# Design review: an antibody Fv against a DUF6572 protein

Target, a DUF6572 domain-containing protein from Niveibacterium umoris (possibly one domain of it): GIMKNRCGIRHPDVVDLVTNGDDAFRLVLVEEQELTDDDALELQQKLNNYLGFALDGPLLERYPEASGKQACIRVDLYVQPSPFILEFLRQYAKAIDEYGVSFELSVNGRELEYPA

Starting Fv: VH: QVQLVQSGAEVKKPGSSVKVSCKASGGSSSNYMRGWVRQAPGQGLEWVGSVVLLYDKPNYARKFQGRVTITADKSSNIAYMELTSLRFEDTAVYYCARLVLSNKISETLNPGNFMDVWGQGTTVTVSS VL: QSALTQPPSASGSPGQSVTISCTGTYNDIRKFQAVSWYQQHAGKVPKLMIFETKRASSGVPDRFSGSKSGNTASLTVSGLQAEDEADYYCSSHNVFQKKHVFGGGTKLTVL

Backbone model:
């Protein structure tokens, strides 16, 4: 069928999905295609746009229900990405901890943890 | 158009504490990050720490850990920096600044920040 | 606690170009990121001039430019003017180490 909206790293200015859970307000990046080493820069740009939205942008103007909740950037990958992409995501999660924004990753429905 | 207005000058004795405020005003602001920088007389700029107002997440330079507390009142858009156990060498101008992320594409991670708007500074003098 | 080295002074005559260096000690030069440059006239508050390699706003004269190669960032002031006499500070933000650091500053004198 016809998809109403495109998601993934080819649409860097779009937040693919927003979920309002009891534990966190999540800005979700959804990628259906395999991410390879060549995709790292586009992936970084989209993640930085999410972070900017949460820190510098109109988060509470657009989503007042996020008030008082833990903010989270979540990446849902349908396909196992390259080892380089996994390492990039690990580094990114570590970097944004400074800003109080948590990070989550799933691959094909399996949650992945990051070492401290 | 956004302005950061800081509280007035303070004269304090050694061993006491000071709390400096920084209020953002002048238009709509959706930026939630503030930084604190100090400058002793005749010296360079020195990072003190930061706070993300929205998520109550402070970060402190190692030199000040244990003596500084940076807090925020998101509803009034005011950030505070409190420095305790004051010493003569804490005499300085204390600046607050708005922090803005770098949204640059690069080969490496790039979520650092810059100080694009500065408050007028608050002179703290520690004198017996 | 400066991890960034700047020359303490620099000078030039009106119309000349002056370059001020800012050198880090990062083992991985890709971690030398989020570099910014601040101008401070005597008795005034600092002003952001350059973030990364770009002028911070159209209010910054186009004779100010930034560059970076390896562990060294550079601020270049071309067409030097008397009002450029000020202190200049570089800054870098290493988010992995939670360090936001300044260089020691460079006093630029216009002869």
């Amino acid at each position: 069928g016809i998809m109403k909206n495109r998601c993934g790293i080819r649409h860097p200015d779009v937040v693919d999905l927003v979920t309002n859970g009891d534990d966190a307000f999540r800005l979700v990046l959804v990628e259906e295609q395999e991410l390879t080493d060549d995709d790292a820069l586009e992936l970084q740009q989209k993640l930085n746009n999410y972070l900017g939205f949460a820190l510098d942008g109109p988060l509470l103007e657009r989503y007042p229900e996020a008030s008082g909740k833990q903010a989270c950037i979540r990446v849902d990958l349908y396909v196992q990405p390259s080892p380089f992409i996994l390492e990039f995501l690990r580094q990114y999660a570590k970097a944004i901890d400074e800003y109080g924004v948590s990070f989550e990753l799933s691959v094909n429905g399996r949650e992945l943890e990051y070492p401290a | 158009q956004v302005q950061l207005v800081q509280s007035g000058a303070e004269v304090k004795k050694p061993g006491s504490s000071v709390k400096v405020s920084c209020k953002a005003s002048g238009g709509s602001s959706s930026n939630y990050m503030r930084g604190w920088v100090r400058q002793a007389p005749g010296q360079g700029l020195e990072w003190v720490g930061s706070v993300v107002l929205l998520y109550d997440k402070p970060n402190y330079a190692r030199k000040f850990q244990g003596r500084v507390t940076i807090t925020a009142d998101k509803s009034s858009n005011i950030a505070y920096m409190e420095l305790t156990s004051l010493r003569f060498e804490d005499t300085a101008v204390y600046y607050c600044a708005r922090l803005v992320l770098s949204n640059k594409i690069s080969e490496t991670l790039n979520p650092g920040n810059f100080m694009d708007v500065w408050g007028q500074g608050t002179t703290v003098t520690v004198s017996s | 606690q400066s991890a960034l080295t700047q020359p303490p002074s620099a000078s030039g005559s009106p119309g000349q170009s002056v370059t001020i260096s800012c050198t880090g000690t990062y083992n991985d030069i890709r971690k030398f990121q989020a570099v910014s440059w601040y101008q401070q006239h005597a008795g005034k508050v600092p002003k952001l001039m350059i973030f990364e390699t770009k002028r911070a706003s159209s209010g910054v004269p186009d004779r100010f430019s930034g560059s970076k190669s390896g562990n060294t960032a550079s601020l270049t002031v071309s067409g030097l003017q008397a009002e450029d006499e000020a202190d200049y500070y570089c800054s870098s933000h290493n988010v992995f180490q939670k360090k936001h650091v300044f260089g020691g500053g460079t006093k630029l004198t216009v002869l």

The site is mostly helical. One stretch of the target runs from A40 to L60 and another from F84 to Y99, with G100 in a loop and A71 on a strand. The heavy-chain CDRs touch both stretches, while light-chain CDR-L3 meets the second. Numbering is sequential along each chain.

Structures and outcomes here are all computational: a prediction, not an assay, decides each verdict. Each mutant is built on the baseline, the best design so far, and compared with it.

## CDR-H2 and CDR-H3 around target L55 and Y99

The way I see it, heavy-chain Y55S is a large loss for predicted binding. The CDR-H2 tyrosine packs against target L55 and A71 and hydrogen-bonds to the backbone of A54. Serine gives up all of this and bonds to the backbone of target Y99, apparently a poor substitute for a large ring.

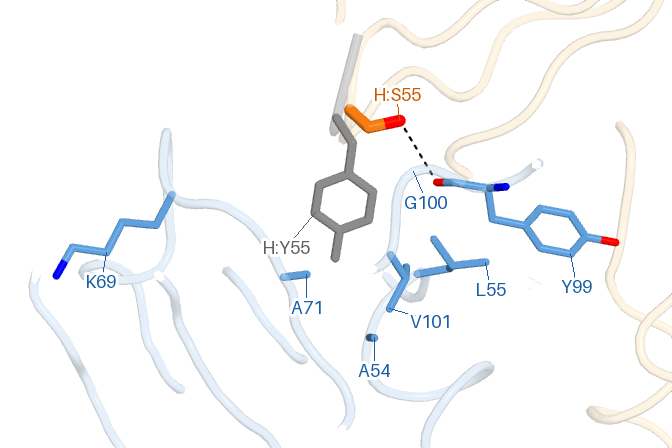
Heavy-chain Y55S near target A54, L55, A71 and Y99, with the old side chain gray, the new one orange and target residues blue. Dashes in these pictures mark polar contacts in a single prediction; some don't hold up in repeat predictions, and the text doesn't count them.

Given heavy-chain N59F, the binder is expected to bind far worse. This CDR-H2 asparagine rests against target E98 and hydrogen-bonds to its backbone. Phenylalanine cannot make that bond, though the mutant has no reliable pose to confirm the cause.

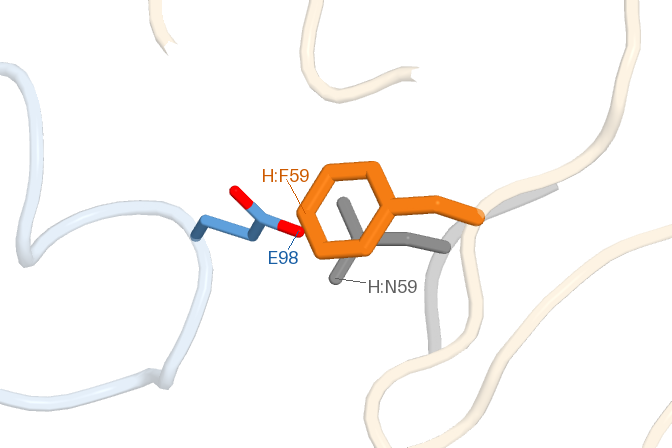
Heavy-chain N59F beside target E98.

Our model estimates that heavy-chain Y55G sharply diminishes binding. Glycine removes the side chain that reaches target A54, L55 and A71, and the complex cannot be placed with confidence. As with serine, the missing ring is the likely cause.

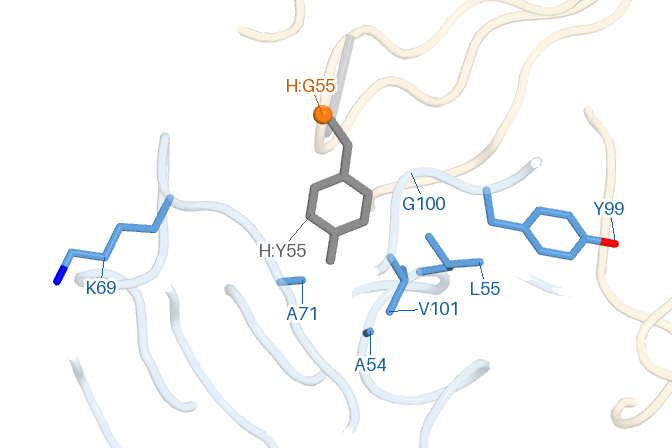
Heavy-chain Y55G near target A54, L55 and A71.

The complex with heavy-chain L101V is predicted to be much weaker than the baseline. In CDR-H3, leucine spans target L51, L55 and Y99. Valine touches only Y99, suggesting that this hydrophobic patch needs leucine's extra reach. Heavy-chain N31 also loses its hydrogen bond to target D56.

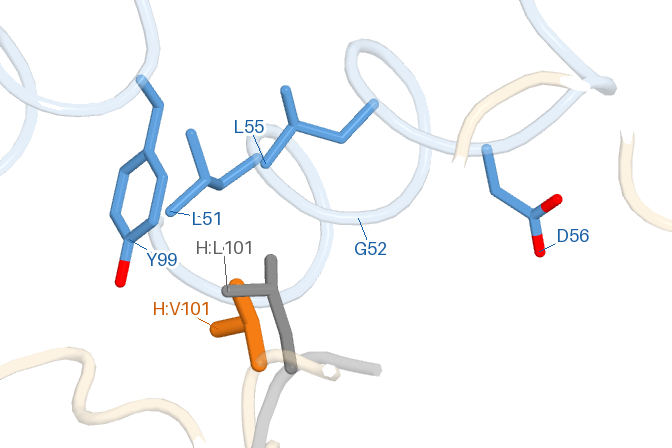
Heavy-chain L101V among target L51, L55 and Y99.

## The flanks: target E98, L60 and A95

As I read the prediction, light-chain H93G is a large loss for binding. The CDR-L3 histidine hydrogen-bonds to target E98, and glycine has no side chain to do so. That is a plausible cause, but the mutant's pose is uncertain.

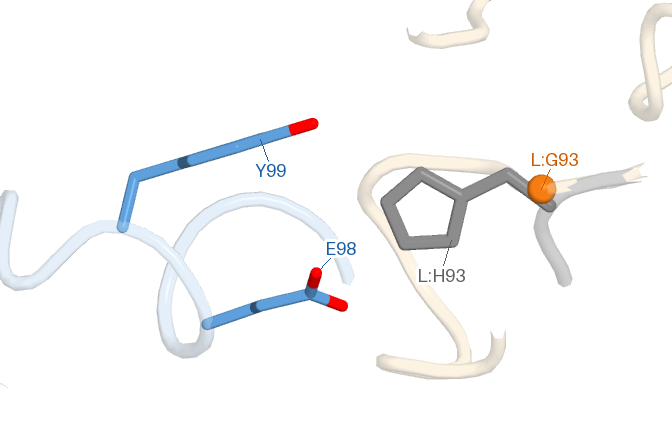
Light-chain H93G laid onto the baseline pose, beside target E98 and Y99.

With heavy-chain L54I, the binder is expected to bind about as before. The CDR-H2 leucine packs against target L60, whereas isoleucine only grazes A54 and L60. Close packing here seems to matter little, and the baseline keeps leucine.

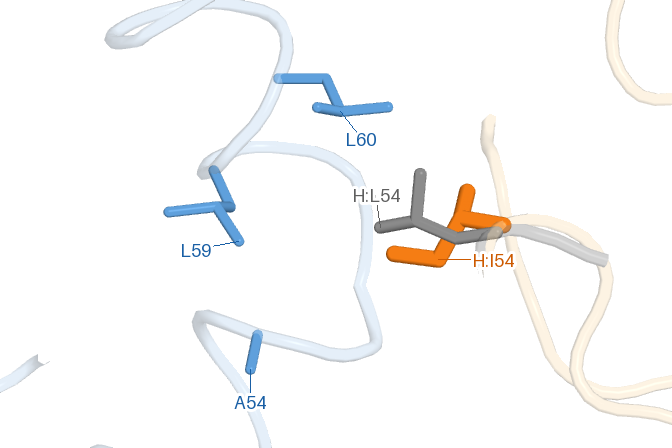
Heavy-chain L54I near target A54, L59 and L60.

Our model estimates that light-chain V95S boosts binding. Valine in CDR-L3 touches target A95 and E98, while serine keeps only A95. Elsewhere, heavy-chain Y32, L109 and N110 gain contacts with target D56, F84 and A95, respectively, although heavy-chain N31 and P111 lose hydrogen bonds. A smaller side chain may let the loops settle differently, but the contacts give no clear explanation. This mutant becomes the baseline.

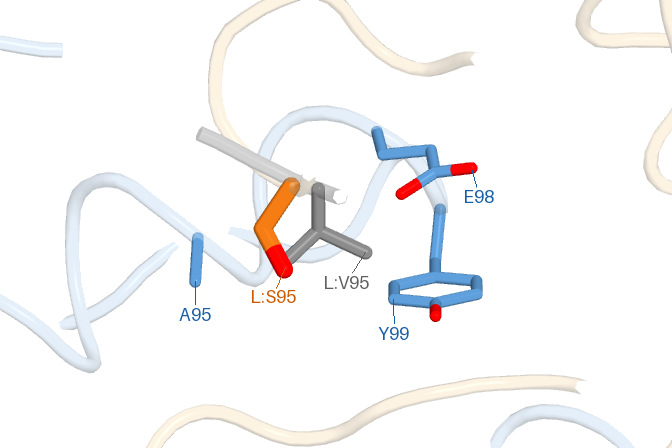
Light-chain V95S beside target A95, E98 and Y99.

## CDR-H3 near target Q44 and F88, and CDR-L3 opposite A95 to E98

The complex with heavy-chain Y32K, Y55F and L109F is predicted to be weaker than the baseline. In CDR-H1, tyrosine 32 packs against target L55, D56 and G57, while lysine only brushes the first two. Phenylalanine 55 still packs on target L55 and A71 but lacks the hydroxyl to bond to A54. Phenylalanine 109 keeps leucine's contacts with target Q44, F84 and F88 and adds A40. The lost contacts may outweigh the added ones, but no mutation is isolated.

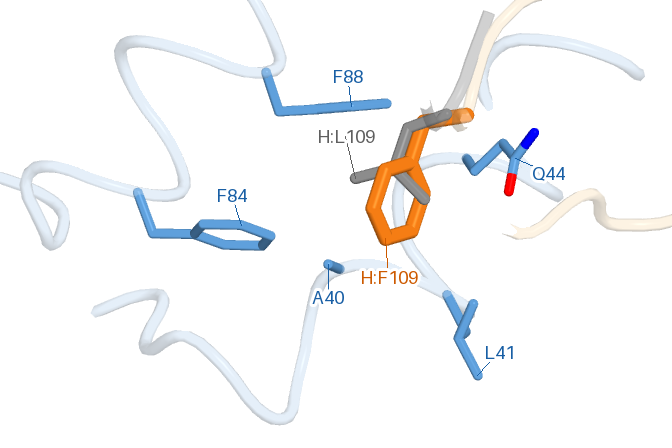
Heavy-chain L109F among target A40, Q44, F84 and F88.

To my eye, heavy-chain N103I and L109K with light-chain F96S are a large loss for predicted binding. The pose shifts. Asparagine 103 only skims target Q45, whereas isoleucine packs against F88 and Y92. Lysine 109 abandons target Q44, F84 and F88, and serine 96 loses phenylalanine's packing on target K94. A charge probably suits the aromatic patch poorly, though all three mutations are suspects.

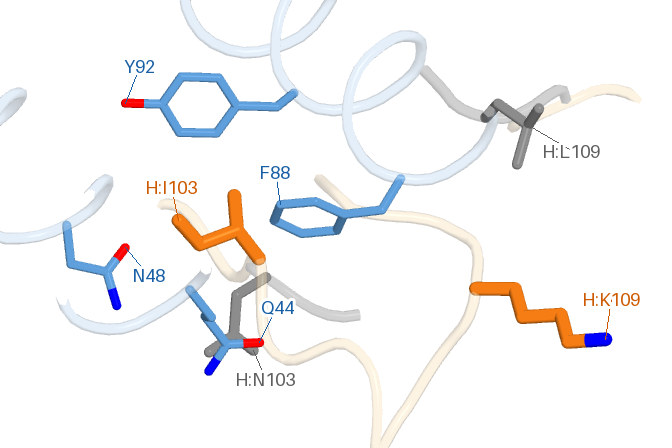
Heavy-chain L109K and N103I near target Q44, F88 and Y92, with the old binder laid onto the new pose.

If the binder is given heavy-chain N103S, its predicted binding is about the same. Both small polar side chains make only a glancing contact with target Q45, so little is traded. The baseline stands.

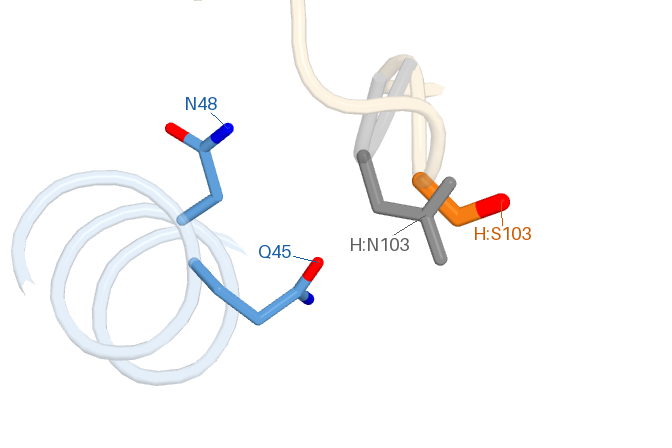
Heavy-chain N103S near target Q45 and N48.

Our model estimates that light-chain S95D greatly diminishes binding. Serine sits against target A95, and no dependable pose emerges for aspartate. Repulsion from nearby target E98 is a reasonable inference, since neutral valine and serine are both accommodated.

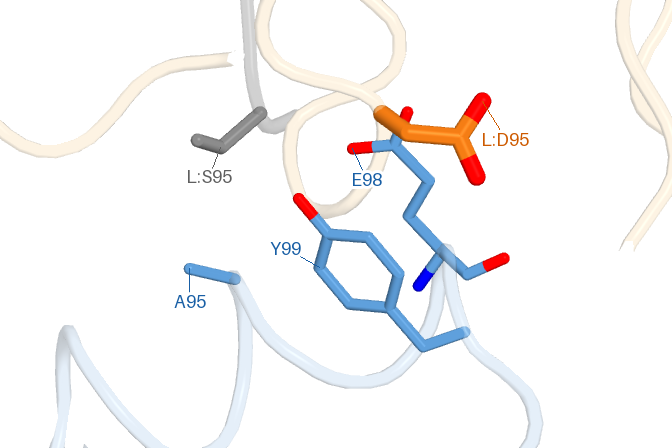
Light-chain S95D laid onto the baseline pose, near target A95 and E98.

The complex with heavy-chain N103L and P111T plus light-chain R30Q is predicted to be far weaker. Leucine 103 gains packing on target Q44, N48 and Y92, but threonine 111 loses proline's fit against target L51, Y92 and A95. Light-chain position 30 makes no stable contact either way. The pose shifts, and heavy-chain Y55 loses its bond to target A54. Proline may help shape CDR-H3, but its role is not tested alone.

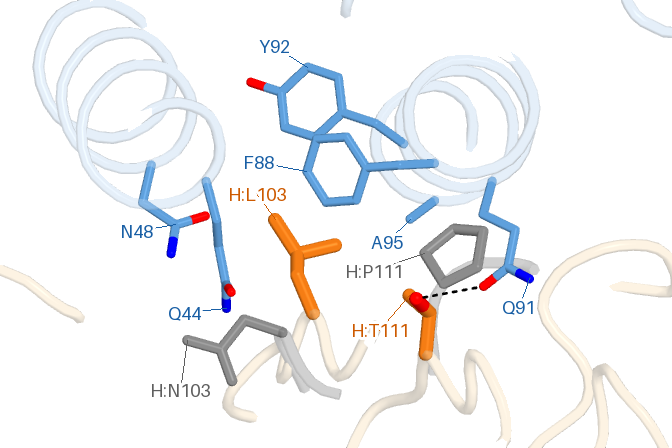
Heavy-chain P111T and N103L near target Q44, N48, Y92 and A95, with the old binder laid onto the new pose.

The way I see it, light-chain K98G is a loss for predicted binding. The CDR-L3 lysine lies against target D97 and E98 and forms a salt bridge with D97. Glycine hardly reaches E98, which suggests that this acidic patch rewards a positive partner.

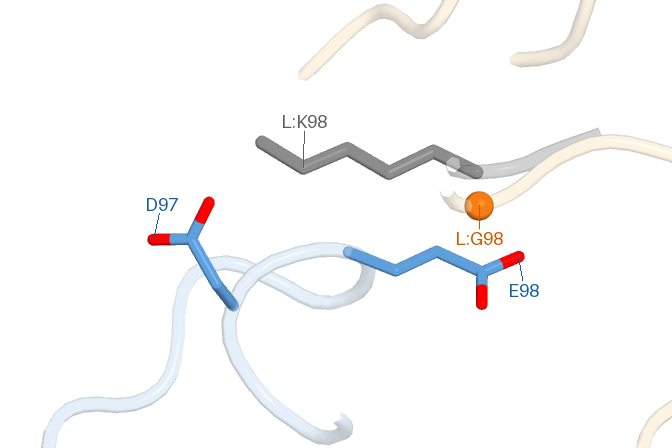
Light-chain K98G beside target D97 and E98.

## The heavy chain from target L41 to L55 and across to Y99

Given heavy-chain Y55L and S106D with light-chain R30K, the binder is expected to bind far worse. Leucine 55 touches target G100 and loses tyrosine's hold on A54, L55 and A71. Position 106 trades a faint contact with target Q44 for one with L41, and light-chain position 30 still has no steady partner. The tyrosine is the leading suspect, given the earlier single mutants.

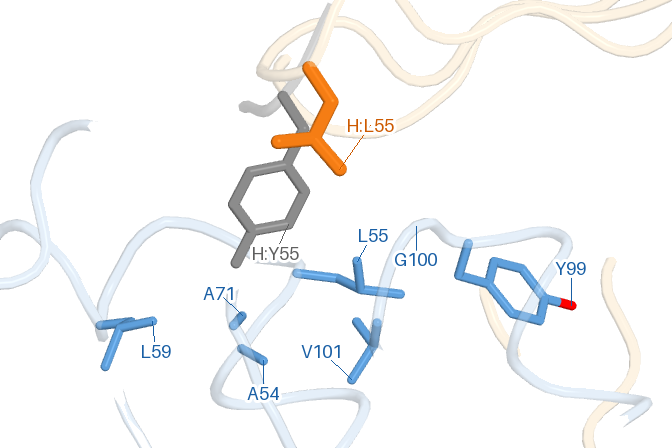
Heavy-chain Y55L near target A54, L55, A71 and G100.

Our model estimates that heavy-chain Y32S, N103R and I105P together boost binding. Serine 32 replaces tyrosine's packing with hydrogen bonds to the backbone of target L55. Where asparagine 103 scarcely reaches the target, arginine hydrogen-bonds to N49, packs against N49 and G52, and bonds through its backbone to Q45 and N48. Proline 105 keeps isoleucine's contact with target L41 and adds Q44 and Q45. The backbone bond to target Q44 passes from heavy-chain L109 to S106. CDR-H3 appears to fit this polar helix face better, but the credit belongs to the set, which becomes the baseline.

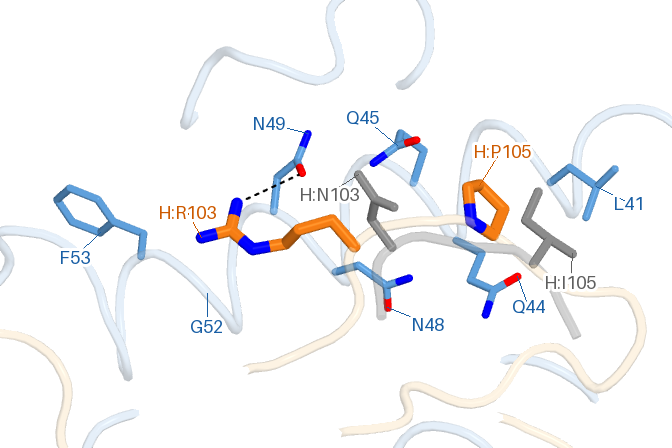
Heavy-chain N103R and I105P along target L41, Q44, Q45, N48, N49 and G52.

The complex with heavy-chain V52K is predicted to be much weaker than the baseline. The CDR-H2 valine packs against target Y99. Lysine keeps that contact and adds a hydrogen bond to the backbone of E98, but heavy-chain S32 and M33 lose contacts with target L55, and heavy-chain L54 leaves target L60. The long, charged side chain probably disturbs its neighbors.

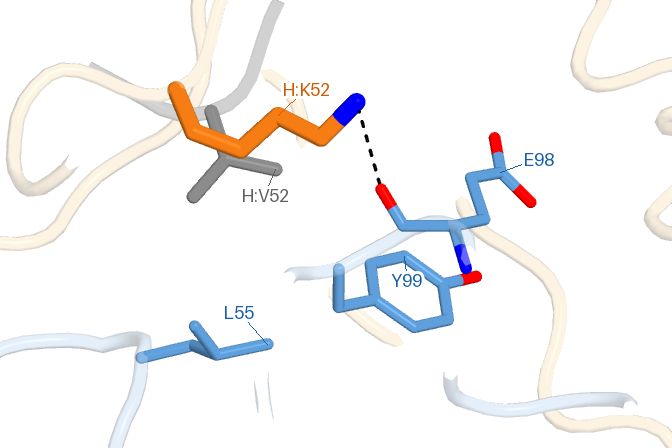
Heavy-chain V52K among target L55, E98 and Y99.

## What the target wants

The best design carries light-chain V95S and heavy-chain Y32S, N103R and I105P. It has a confidently modelled interface and is predicted to bind far better than the start.

Final Fv: VH: QVQLVQSGAEVKKPGSSVKVSCKASGGSSSNSMRGWVRQAPGQGLEWVGSVVLLYDKPNYARKFQGRVTITADKSSNIAYMELTSLRFEDTAVYYCARLVLSRKPSETLNPGNFMDVWGQGTTVTVSS VL: QSALTQPPSASGSPGQSVTISCTGTYNDIRKFQAVSWYQQHAGKVPKLMIFETKRASSGVPDRFSGSKSGNTASLTVSGLQAEDEADYYCSSHNSFQKKHVFGGGTKLTVL

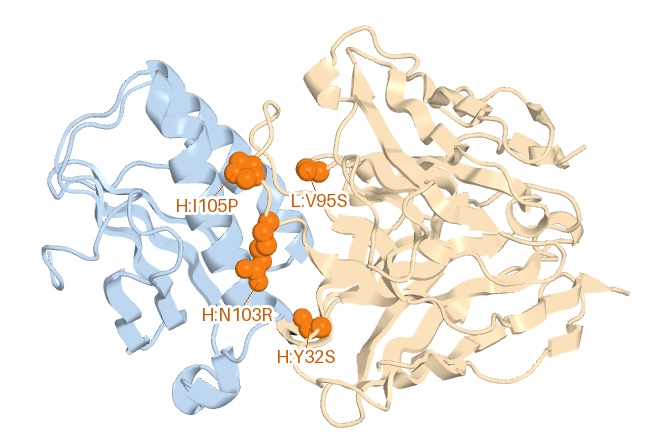
The final complex, with the target pale blue, the binder pale orange and side chains that differ from the start as orange spheres.

Around target L51, L55, A71 and Y99, the predictions favor heavy-chain Y55 with its ring and hydroxyl, a full-length leucine at 101 and a compact valine at 52. Along target D97 and E98, they favor hydrogen-bonding partners in heavy-chain N59 and light-chain H93, a positive charge at light-chain 98 and a small neutral residue at light-chain 95.

On the target helix from L41 to L55, they favor heavy-chain S32, R103 and P105 as a group. Heavy-chain L109 and P111 supply nonpolar packing and seem worth keeping, though they are changed only in combinations. Heavy-chain 54 tolerates isoleucine.

The predictions argue against shrinking heavy-chain Y55 or L101, removing the polar partners of target D97 and E98, or placing aspartate at light-chain 95 or lysine at heavy-chain 52. A new contact is no guarantee of better predicted binding when established ones are lost with it.